A binder for this site has to satisfy two kinds of chemistry at once. The target, a plasmid stabilization system protein from Opitutae, presents a largely helical surface where acidic side chains lie among aliphatic and aromatic ones. Covering the greasy parts is generally rewarding, but covering a carboxylate strips away its water, which is costly unless the binder supplies a polar partner.

The target sequence: MKKAVKIVPWVVSDDLQAIYDYHRCFSAEKAERILEEFDRIVALIELNPSLFHERDAGWRVYPFESGTYLLYYRELETMWLVAGVFHARRHPHWIRNLLGQRR

The starting binder, a nanobody: EVQLVESGGGLVQPGGSLRLSCAASGFRLKYALMSWVRQAPGKGLEWVSYILGYEDDTNYADSVKGRFTISRDNSKNTLYLQMNSLRAEDTASYYCARFRSRSDTYDVWGQGTLVTVSS

Predicted structure:
């Protein structure tokens, strides 16, 4: 049975919202394109969730916006979970700590 | 530039219905965690309902559960609150607000719309 993709609420309310708010100050078009790309990535994961290899402790990483942002997702017992979207220059320790709090 | 504008409030008799609207600009409701919050005259703020971004999961305060329905129309970037079986205790100014989990607070508020339930 195909597992559903679920998005942790903080991904949209915090991660994406902060990215959108930042970019809209400079380009409303770019801010909108980032949201559209997020939608396409979620759809891609729904079609082929194993496309990216596990990178660290069961997390898979999808780069988007030309690698500026990294989407983190993983397989759980009943679903695929999208748990974070972070700037690629964030320190890996910070990212791992935050993802641990979301799981 | 980010704005929320509520409308649809008014005077209604007990047992009546109203539908509130909240028009958003400067961001997309599809990705936002949105709430309705109300303030009765002379009282503090009371959370009413939320809807999660993207997945449309909803939740309600016990006082309104079964009577109120939160929804949104992403193509119109508008949030709604359908209020049925209204009671005098529902009299309040109703606000829509955008929630930020990281700060555990609402960072954008509308100006509110007044609902008065009275015979």
């Amino acid at each position: 049975m195909k597992k559903a993709v679920k998005i942790v609420p903080w991904v949209v309310s915090d991660d994406l919202q902060a990215i959108y708010d930042y970019h809209r100050c400079f380009s409303a078009e770019k801010a909108e394109r980032i949201l559209e790309e997020f939608d396409r990535i979620v759809a891609l994961i729904e079609l082929n969730p194993s496309l990216f290899h596990e990178r660290d402790a069961g997390w898979r990483v999808y780069p988007f916006e030309s690698g500026t942002y990294l989407l983190y997702y993983r397989e759980l017992e009943t679903m695929w979970l999208v748990a974070g979207v972070f700037h690629a220059r964030r320190h890996p320790h910070w990212i791992r700590n935050l993802l641990g709090q979301r799981r | 530039e980010v704005q929320l504008v509520e409308s649809g409030g008014g005077l209604v008799q007990p047992g009546g219905s109203l539908r509130l609207s909240c028009a958003a600009s400067g961001f997309r409701l599809k990705y936002a965690l949105m709430s309705w919050v109300r303030q009765a005259p002379g009282k503090g703020l009371e959370w009413v309902s939320y809807i999660l971004g993207y997945e449309d999961d909803t939740n309600y305060a016990d006082s309104v559960k079964g009577r109120f329905t939160i929804s949104r129309d992403n193509s119109k970037n508008t949030l709604y609150l359908q209020m049925n079986s209204l009671r005098a205790e529902d009299t309040a100014s109703y606000y829509c607000a955008r929630f930020r989990s990281r700060s555990d607070t609402y960072d954008v508020w509308g100006q509110g719309t007044l609902v008065t339930v009275s015979s």

Residues are numbered sequentially along each chain, without an antibody numbering scheme. Every structure and binding outcome here is computed rather than measured. Each candidate is built on the baseline, the best design so far, and compared with it.

## Candidate 1: Gly53Arg + Arg102Lys

Gly53Arg + Arg102Lys renders the binder much less potent in the prediction, with no reliable docking arrangement. In the baseline, CDR2's Gly53 just grazes the target's Val12. The binder's Arg102, in CDR3, lies against target Asp14, hydrogen bonds to it through the backbone and forms a salt bridge with Asp15. Lysine keeps that charge, whereas arginine at 53 adds considerable bulk, so crowding is a plausible cause. The starting design stays.

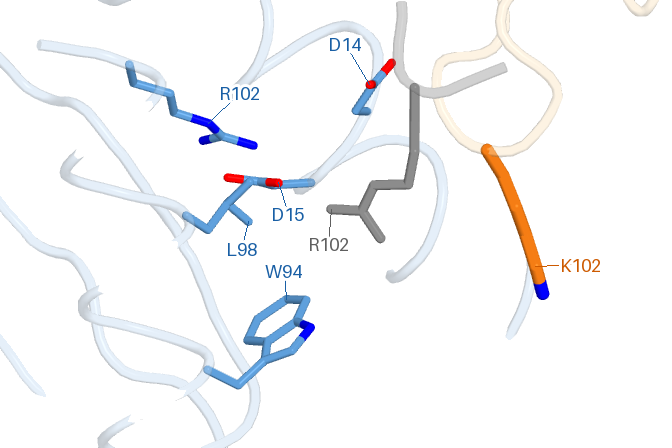
Arg102Lys, laid onto the earlier design's pose near target Asp14 and Asp15, with the old side chain gray, the new one orange and target residues blue. The close-ups each come from a single predicted structure, whose polar contacts are dashed; the text goes by what most predictions agree on, which may be fewer bonds.

## Candidate 2: Gly53Arg + Arg102Gly

The way I see it, Gly53Arg + Arg102Gly is a large predicted loss for binding. The complex is again too uncertain to read. Glycine at 102 gives up the salt bridge to target Asp15, but retaining the charge fared badly too. Suspicion falls on the shared Gly53Arg, though it has not been tested alone.

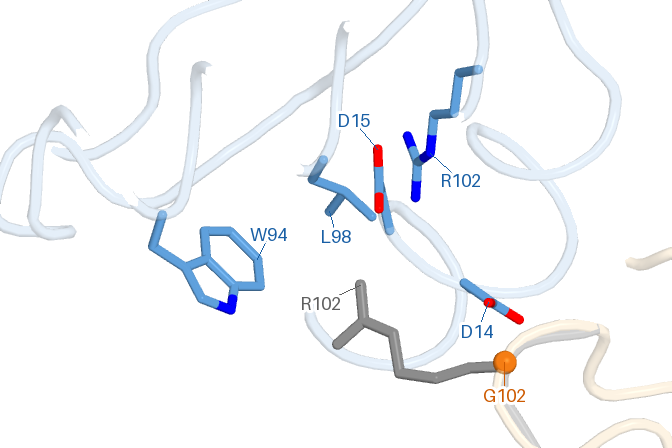
Arg102Gly with target Asp14, Asp15, Trp94, Leu98 and Arg102.

## Candidate 3: Phe27Lys + Tyr54Arg

Phe27Lys + Tyr54Arg is evaluated for binding, and the computed call is strongly unfavorable. CDR1's Phe27 normally rests against target Tyr20. CDR2's Tyr54 covers target Ile7, Phe38 and Val42 while touching and hydrogen bonding to Asp39. Both rings give way to flexible cations, which probably suit these nonpolar neighbors poorly. No dependable pose emerges, and the blame cannot be divided.

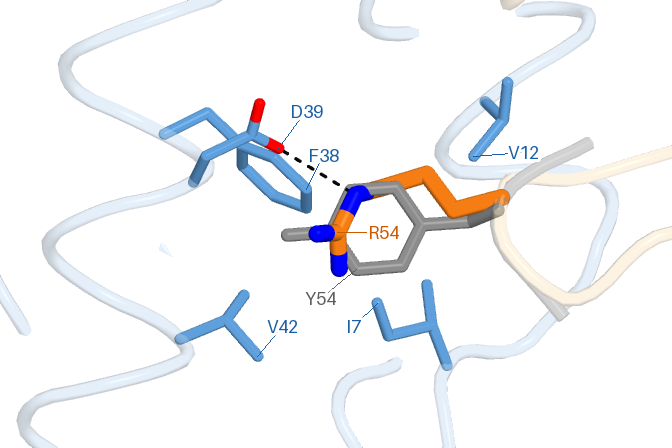
Tyr54Arg with target Ile7, Val12, Phe38, Asp39 and Val42.

## Candidate 4: Arg98Asn

Under Arg98Asn, predicted binding is far worse, and the binder finds no convincing placement. Arg98, in CDR3, lies along target Gln17, hydrogen bonds to it and makes a salt bridge with Asp21. Asparagine can hydrogen bond but is short and neutral, so it presumably cannot replace that reach or charge pairing.

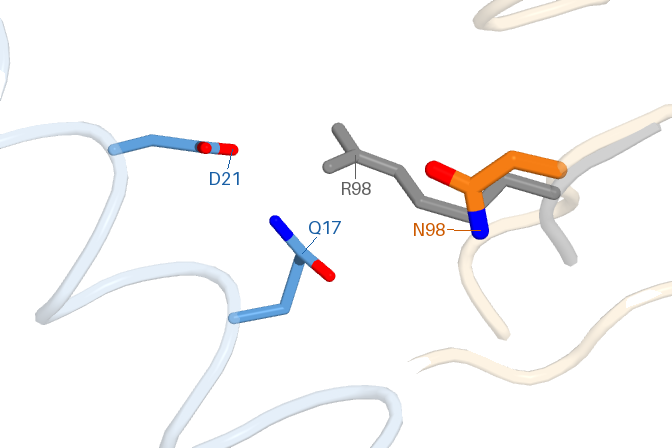
Arg98Asn with target Gln17 and Asp21.

## Candidate 5: Glu55Trp + Arg98Thr

In the Glu55Trp + Arg98Thr variant, the modelled interaction is greatly weakened, leaving its geometry unresolved. CDR2's Glu55 normally pairs with target Lys6 and hydrogen bonds to the backbone of Ile7. Tryptophan cannot make that salt bridge, and threonine at 98 cannot make the one to Asp21. Losing Arg98 may be explanation enough, so the tryptophan's own effect is unclear.

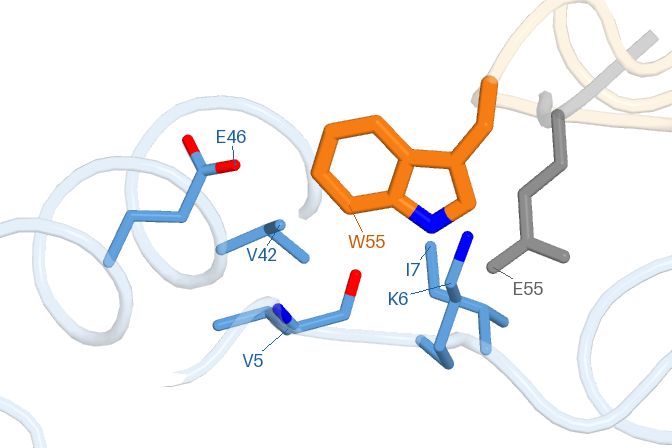
Glu55Trp with target Val5, Lys6, Ile7, Val42 and Glu46.

## Candidate 6: Leu52Val

Leu52Val likely leaves complex formation about the same in the prediction. CDR2's Leu52 touches target Pro9, and valine reaches both Pro9 and Val12. Elsewhere, the binder's Gly26 gains a backbone hydrogen bond to Arg24 and Phe27 meets Gln17, while Arg28 leaves Leu35. Either aliphatic side chain seems adequate here, and the baseline keeps leucine.

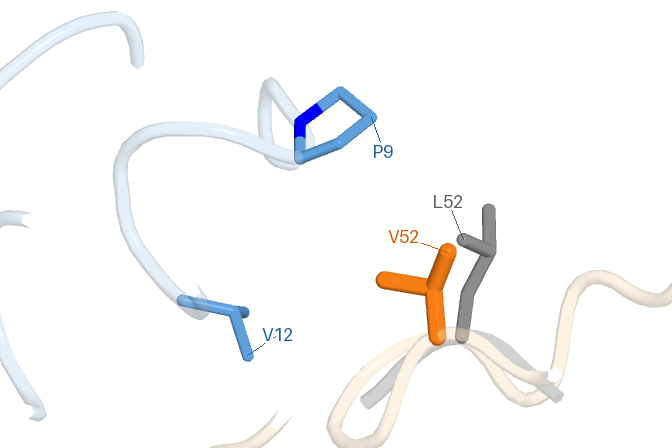
Leu52Val with target Pro9 and Val12.

## Candidate 7: Arg98Val

Arg98Val is predicted to render the binder far less potent, without a trustworthy bound structure. Valine offers some nonpolar surface but nothing to replace arginine's bonds to target Gln17 and Asp21. The binder's Asp107 also sits near Asp21, so removing the cation may leave two acids uncomfortably close.

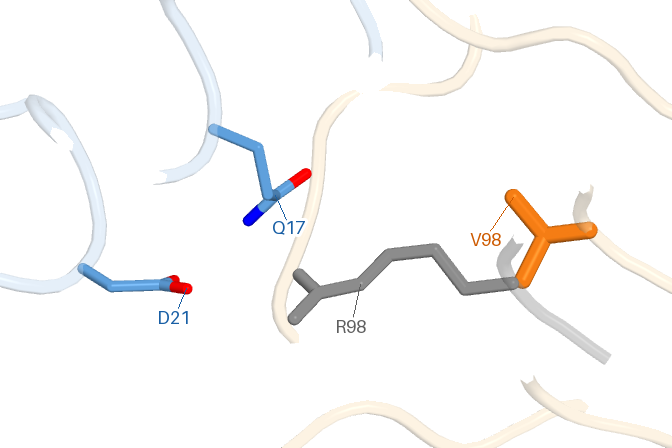
Arg98Val with target Gln17 and Asp21.

## Candidate 8: Tyr31Gly

As I read the prediction, Tyr31Gly is a major loss for binding. CDR1's Tyr31 lies against target Val12, Leu35 and Asp39, and hydrogen bonds to the last. With glycine, the model cannot settle on a complex. Deleting the side chain probably leaves a gap over the hydrophobic patch and loosens the loop.

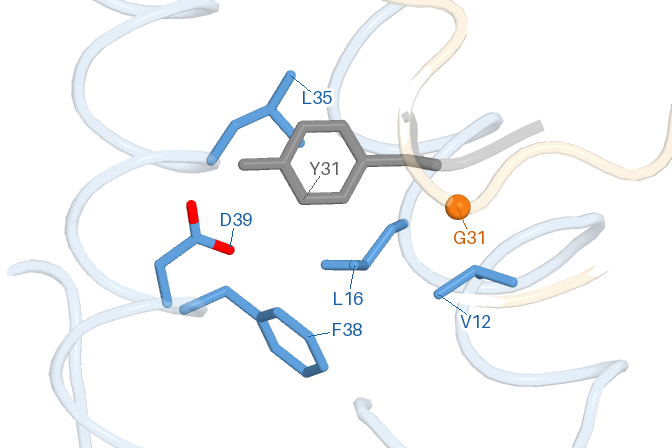
Tyr31Gly, laid onto the earlier design's pose beside target Val12, Leu16, Leu35, Phe38 and Asp39.

## Candidate 9: Tyr31Leu + Ser101His

For Tyr31Leu + Ser101His, the computed call on binding is favorable. Leu31 loses tyrosine's bond to target Asp39 but keeps Val12 and Leu35, adds Leu16, Gln17 and Tyr20, and makes a backbone-to-backbone hydrogen bond with Ser13. In CDR3, His101 retains serine's contact with target Trp10 and its backbone bond to Asp14, dropping the bond to Ser13.

The binder's Leu33 now also meets Trp10, while Glu55 and Arg98 lose their hydrogen bonds to Ile7 and Gln17. Broader nonpolar contact may outweigh those losses, though neither substitution can be credited alone. Both enter the baseline.

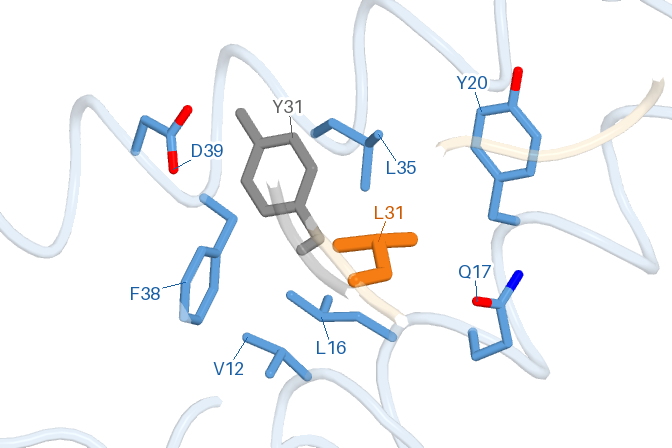
Tyr31Leu with target Val12, Leu16, Gln17, Tyr20, Leu35, Phe38 and Asp39.

## Candidate 10: Tyr54Met

Under Tyr54Met, binding is expected to be worse. In this baseline, Tyr54 touches target Ile7, Val12 and Phe38 and hydrogen bonds to Asp39. Methionine keeps only Val12, and the binder's Arg28 slips off Leu35. Hydrophobicity alone seems insufficient where a broad ring with a hydroxyl can serve both greasy and acidic neighbors. Tyrosine stays.

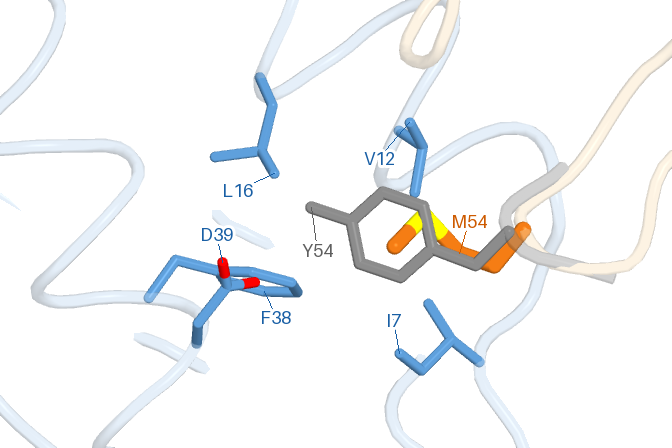
Tyr54Met with target Ile7, Val12, Leu16, Phe38 and Asp39.

## Candidate 11: Arg102Leu

In the Arg102Leu variant, the predicted interaction is essentially preserved. Leucine keeps the backbone hydrogen bond to target Asp14 but loses the side-chain contact there and the salt bridge to Asp15. It also removes a positive charge from near the target's own Arg90 and Arg102, so lost attraction and relieved repulsion may cancel. This tolerance adds to the suspicion of Gly53Arg earlier. The baseline is unchanged.

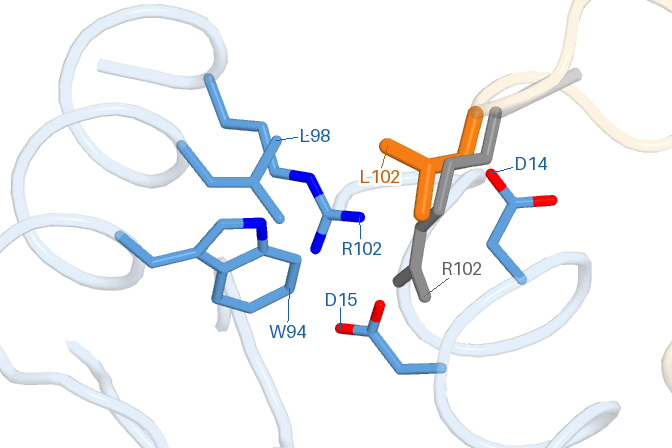
Arg102Leu with target Asp14, Asp15, Trp94, Leu98 and Arg102.

## Candidate 12: Leu31Val + Leu33Thr

Leu31Val + Leu33Thr is computed to strongly disfavor complex formation. Val31 holds target Val12 and Leu35 but loses Leu16, Gln17, Tyr20 and the backbone bond with Ser13. Thr33, also in CDR1, gives up Trp10 and only brushes Ser13. The binder's Glu55 regains its bond to Ile7 and its Arg102 moves away from target Arg90, without rescuing the result. Both replacements are shorter and branch near the backbone, so either could underfill the interface.

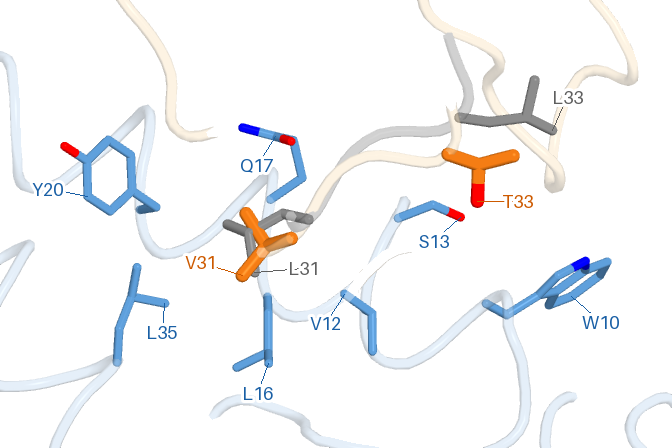
Leu31Val + Leu33Thr with target Trp10, Val12, Ser13, Leu16, Gln17, Tyr20 and Leu35.

## Candidate 13: Arg98Lys

Arg98Lys renders the modelled binder much less potent. Where arginine touches target Gln17 and pairs with Asp21, lysine makes no lasting contact. The binder's Arg100 loses its own salt bridge to Asp21, Arg28 leaves Leu35, and His101 swaps its backbone bond to Asp14 for another hydrogen bond to that residue. Charge alone is apparently not enough. Arginine's longer reach and flat guanidinium group would explain why every replacement so far falls short.

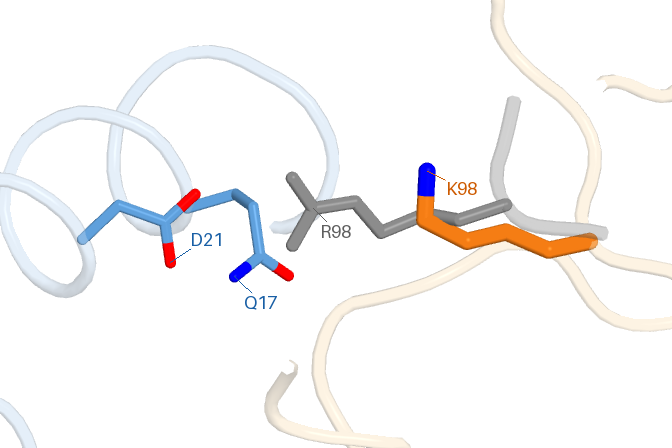
Arg98Lys with target Gln17 and Asp21.

## Candidate 14: Lys30Arg + Leu31Tyr

To my eye, Lys30Arg + Leu31Tyr is a predicted gain for binding. Arg30, in CDR1, keeps lysine's salt bridge to target Asp39. The restored Tyr31 recovers its hydrogen bond to Asp39 while retaining leucine's contacts with Val12, Leu16 and Leu35 and the backbone bond with Ser13. It gives up Gln17 and Tyr20, and the binder's Arg28 and Arg102 stop resting against Tyr20 and Asp14, respectively.

Fuller pairing of Asp39 may be the benefit, but the two substitutions are not separated. Both are carried forward, alongside His101.

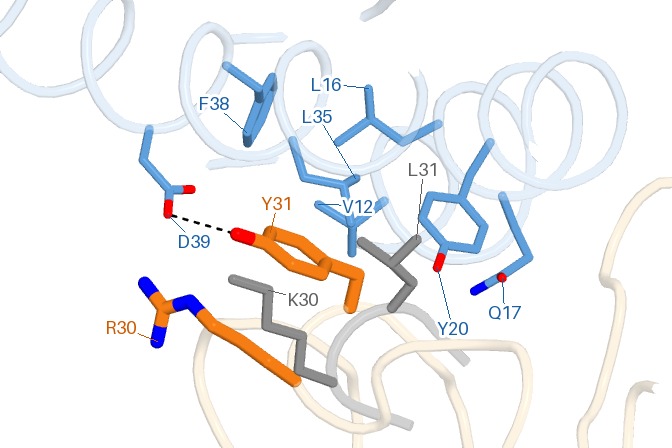
Lys30Arg + Leu31Tyr with target Val12, Leu16, Gln17, Tyr20, Leu35, Phe38 and Asp39.

## Candidate 15: Tyr54Val + Glu55Trp

Tyr54Val + Glu55Trp receives a strongly unfavorable call in the binding prediction, with no credible docked structure. Valine probably cannot span target Ile7, Val12 and Phe38 as tyrosine does, and it has no hydroxyl for Asp39. Tryptophan displaces the glutamate that hydrogen bonds to Ile7's backbone. Once more it accompanies another suspect substitution, so its share is unknown.

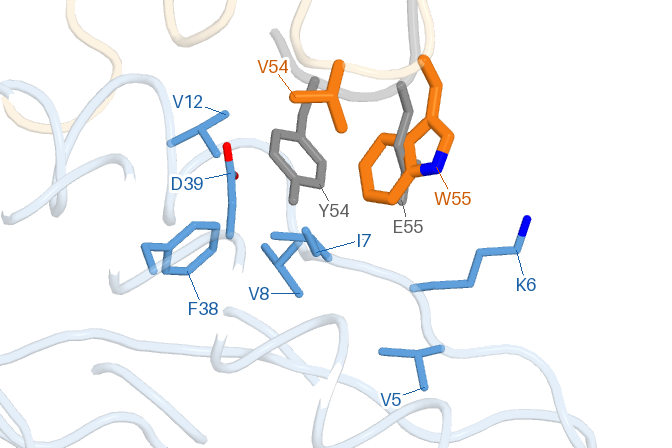
Tyr54Val + Glu55Trp with target Val5, Lys6, Ile7, Val8, Val12, Phe38 and Asp39.

## Candidate 16: Leu33Ile

Under Leu33Ile, computed binding is worse. Isoleucine keeps leucine's contact with target Trp10 and adds Ser13, so the contacts do not explain the decline. Branching close to the backbone, a feature shared with the earlier threonine, may fit poorly here. Leucine remains.

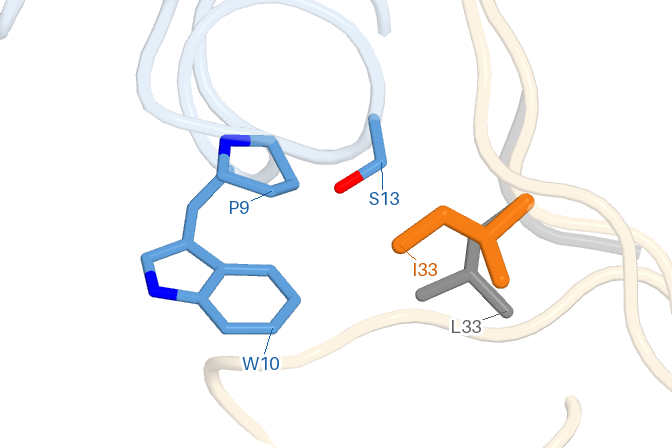
Leu33Ile with target Pro9, Trp10 and Ser13.

## Candidate 17: Asp56Gly

In the Asp56Gly variant, the predicted interaction is strengthened. Neither residue at this CDR2 position makes persistent contact with the target, so direct contacts offer no explanation. Glycine might ease the loop's turn, or removing a negative charge might help near an acidic surface. The substitution joins the baseline.

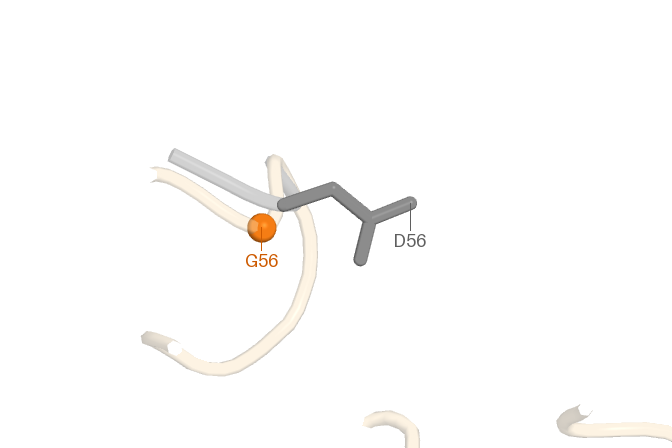
Asp56Gly, with no target residue close enough to be drawn.

## What the target asks for

The best design overall carries Lys30Arg + Asp56Gly + Ser101His, with position 31 back at tyrosine. Its modelled interface is confident, and its predicted binding is far better than that of the starting design.

The final sequence: EVQLVESGGGLVQPGGSLRLSCAASGFRLRYALMSWVRQAPGKGLEWVSYILGYEGDTNYADSVKGRFTISRDNSKNTLYLQMNSLRAEDTASYYCARFRHRSDTYDVWGQGTLVTVSS

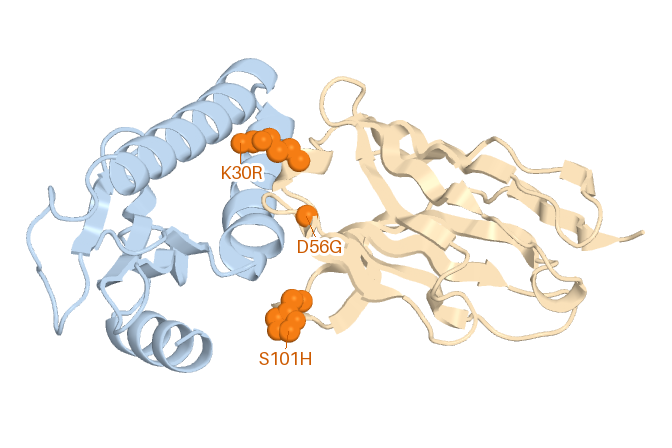
The whole final complex, with the target pale blue, the binder pale orange and side chains that differ from the start as orange spheres.

The predictions favor substantial side chains over the target's hydrophobic patch, combined with partners for the neighboring acid. Binder Tyr31 and Tyr54 do both jobs, together covering target Ile7, Val12, Leu16, Leu35 and Phe38 while hydrogen bonding to Asp39, which also pairs with Arg30. Leucine is workable at 31. At target Asp21, the predictions favor arginine specifically at binder position 98, supported by Arg100. Target Trp10 is met by Leu33 and His101, although histidine's individual benefit is unproven.

Around this core, binder Phe27 meets Tyr20, Arg28 pairs with Glu32 and Glu55 pairs with Lys6. There is latitude at binder position 52, which accepts valine, and at 102, which accepts leucine. Glycine is favored over aspartate at 56.

The predictions argue against replacing Arg98, even with lysine, against emptying position 31, and against giving up the ring at 54 or the leucine at 33. More tentatively, since these were seen only in pairs, they discourage a bulky cation at 53, lysine at 27 and tryptophan at 55.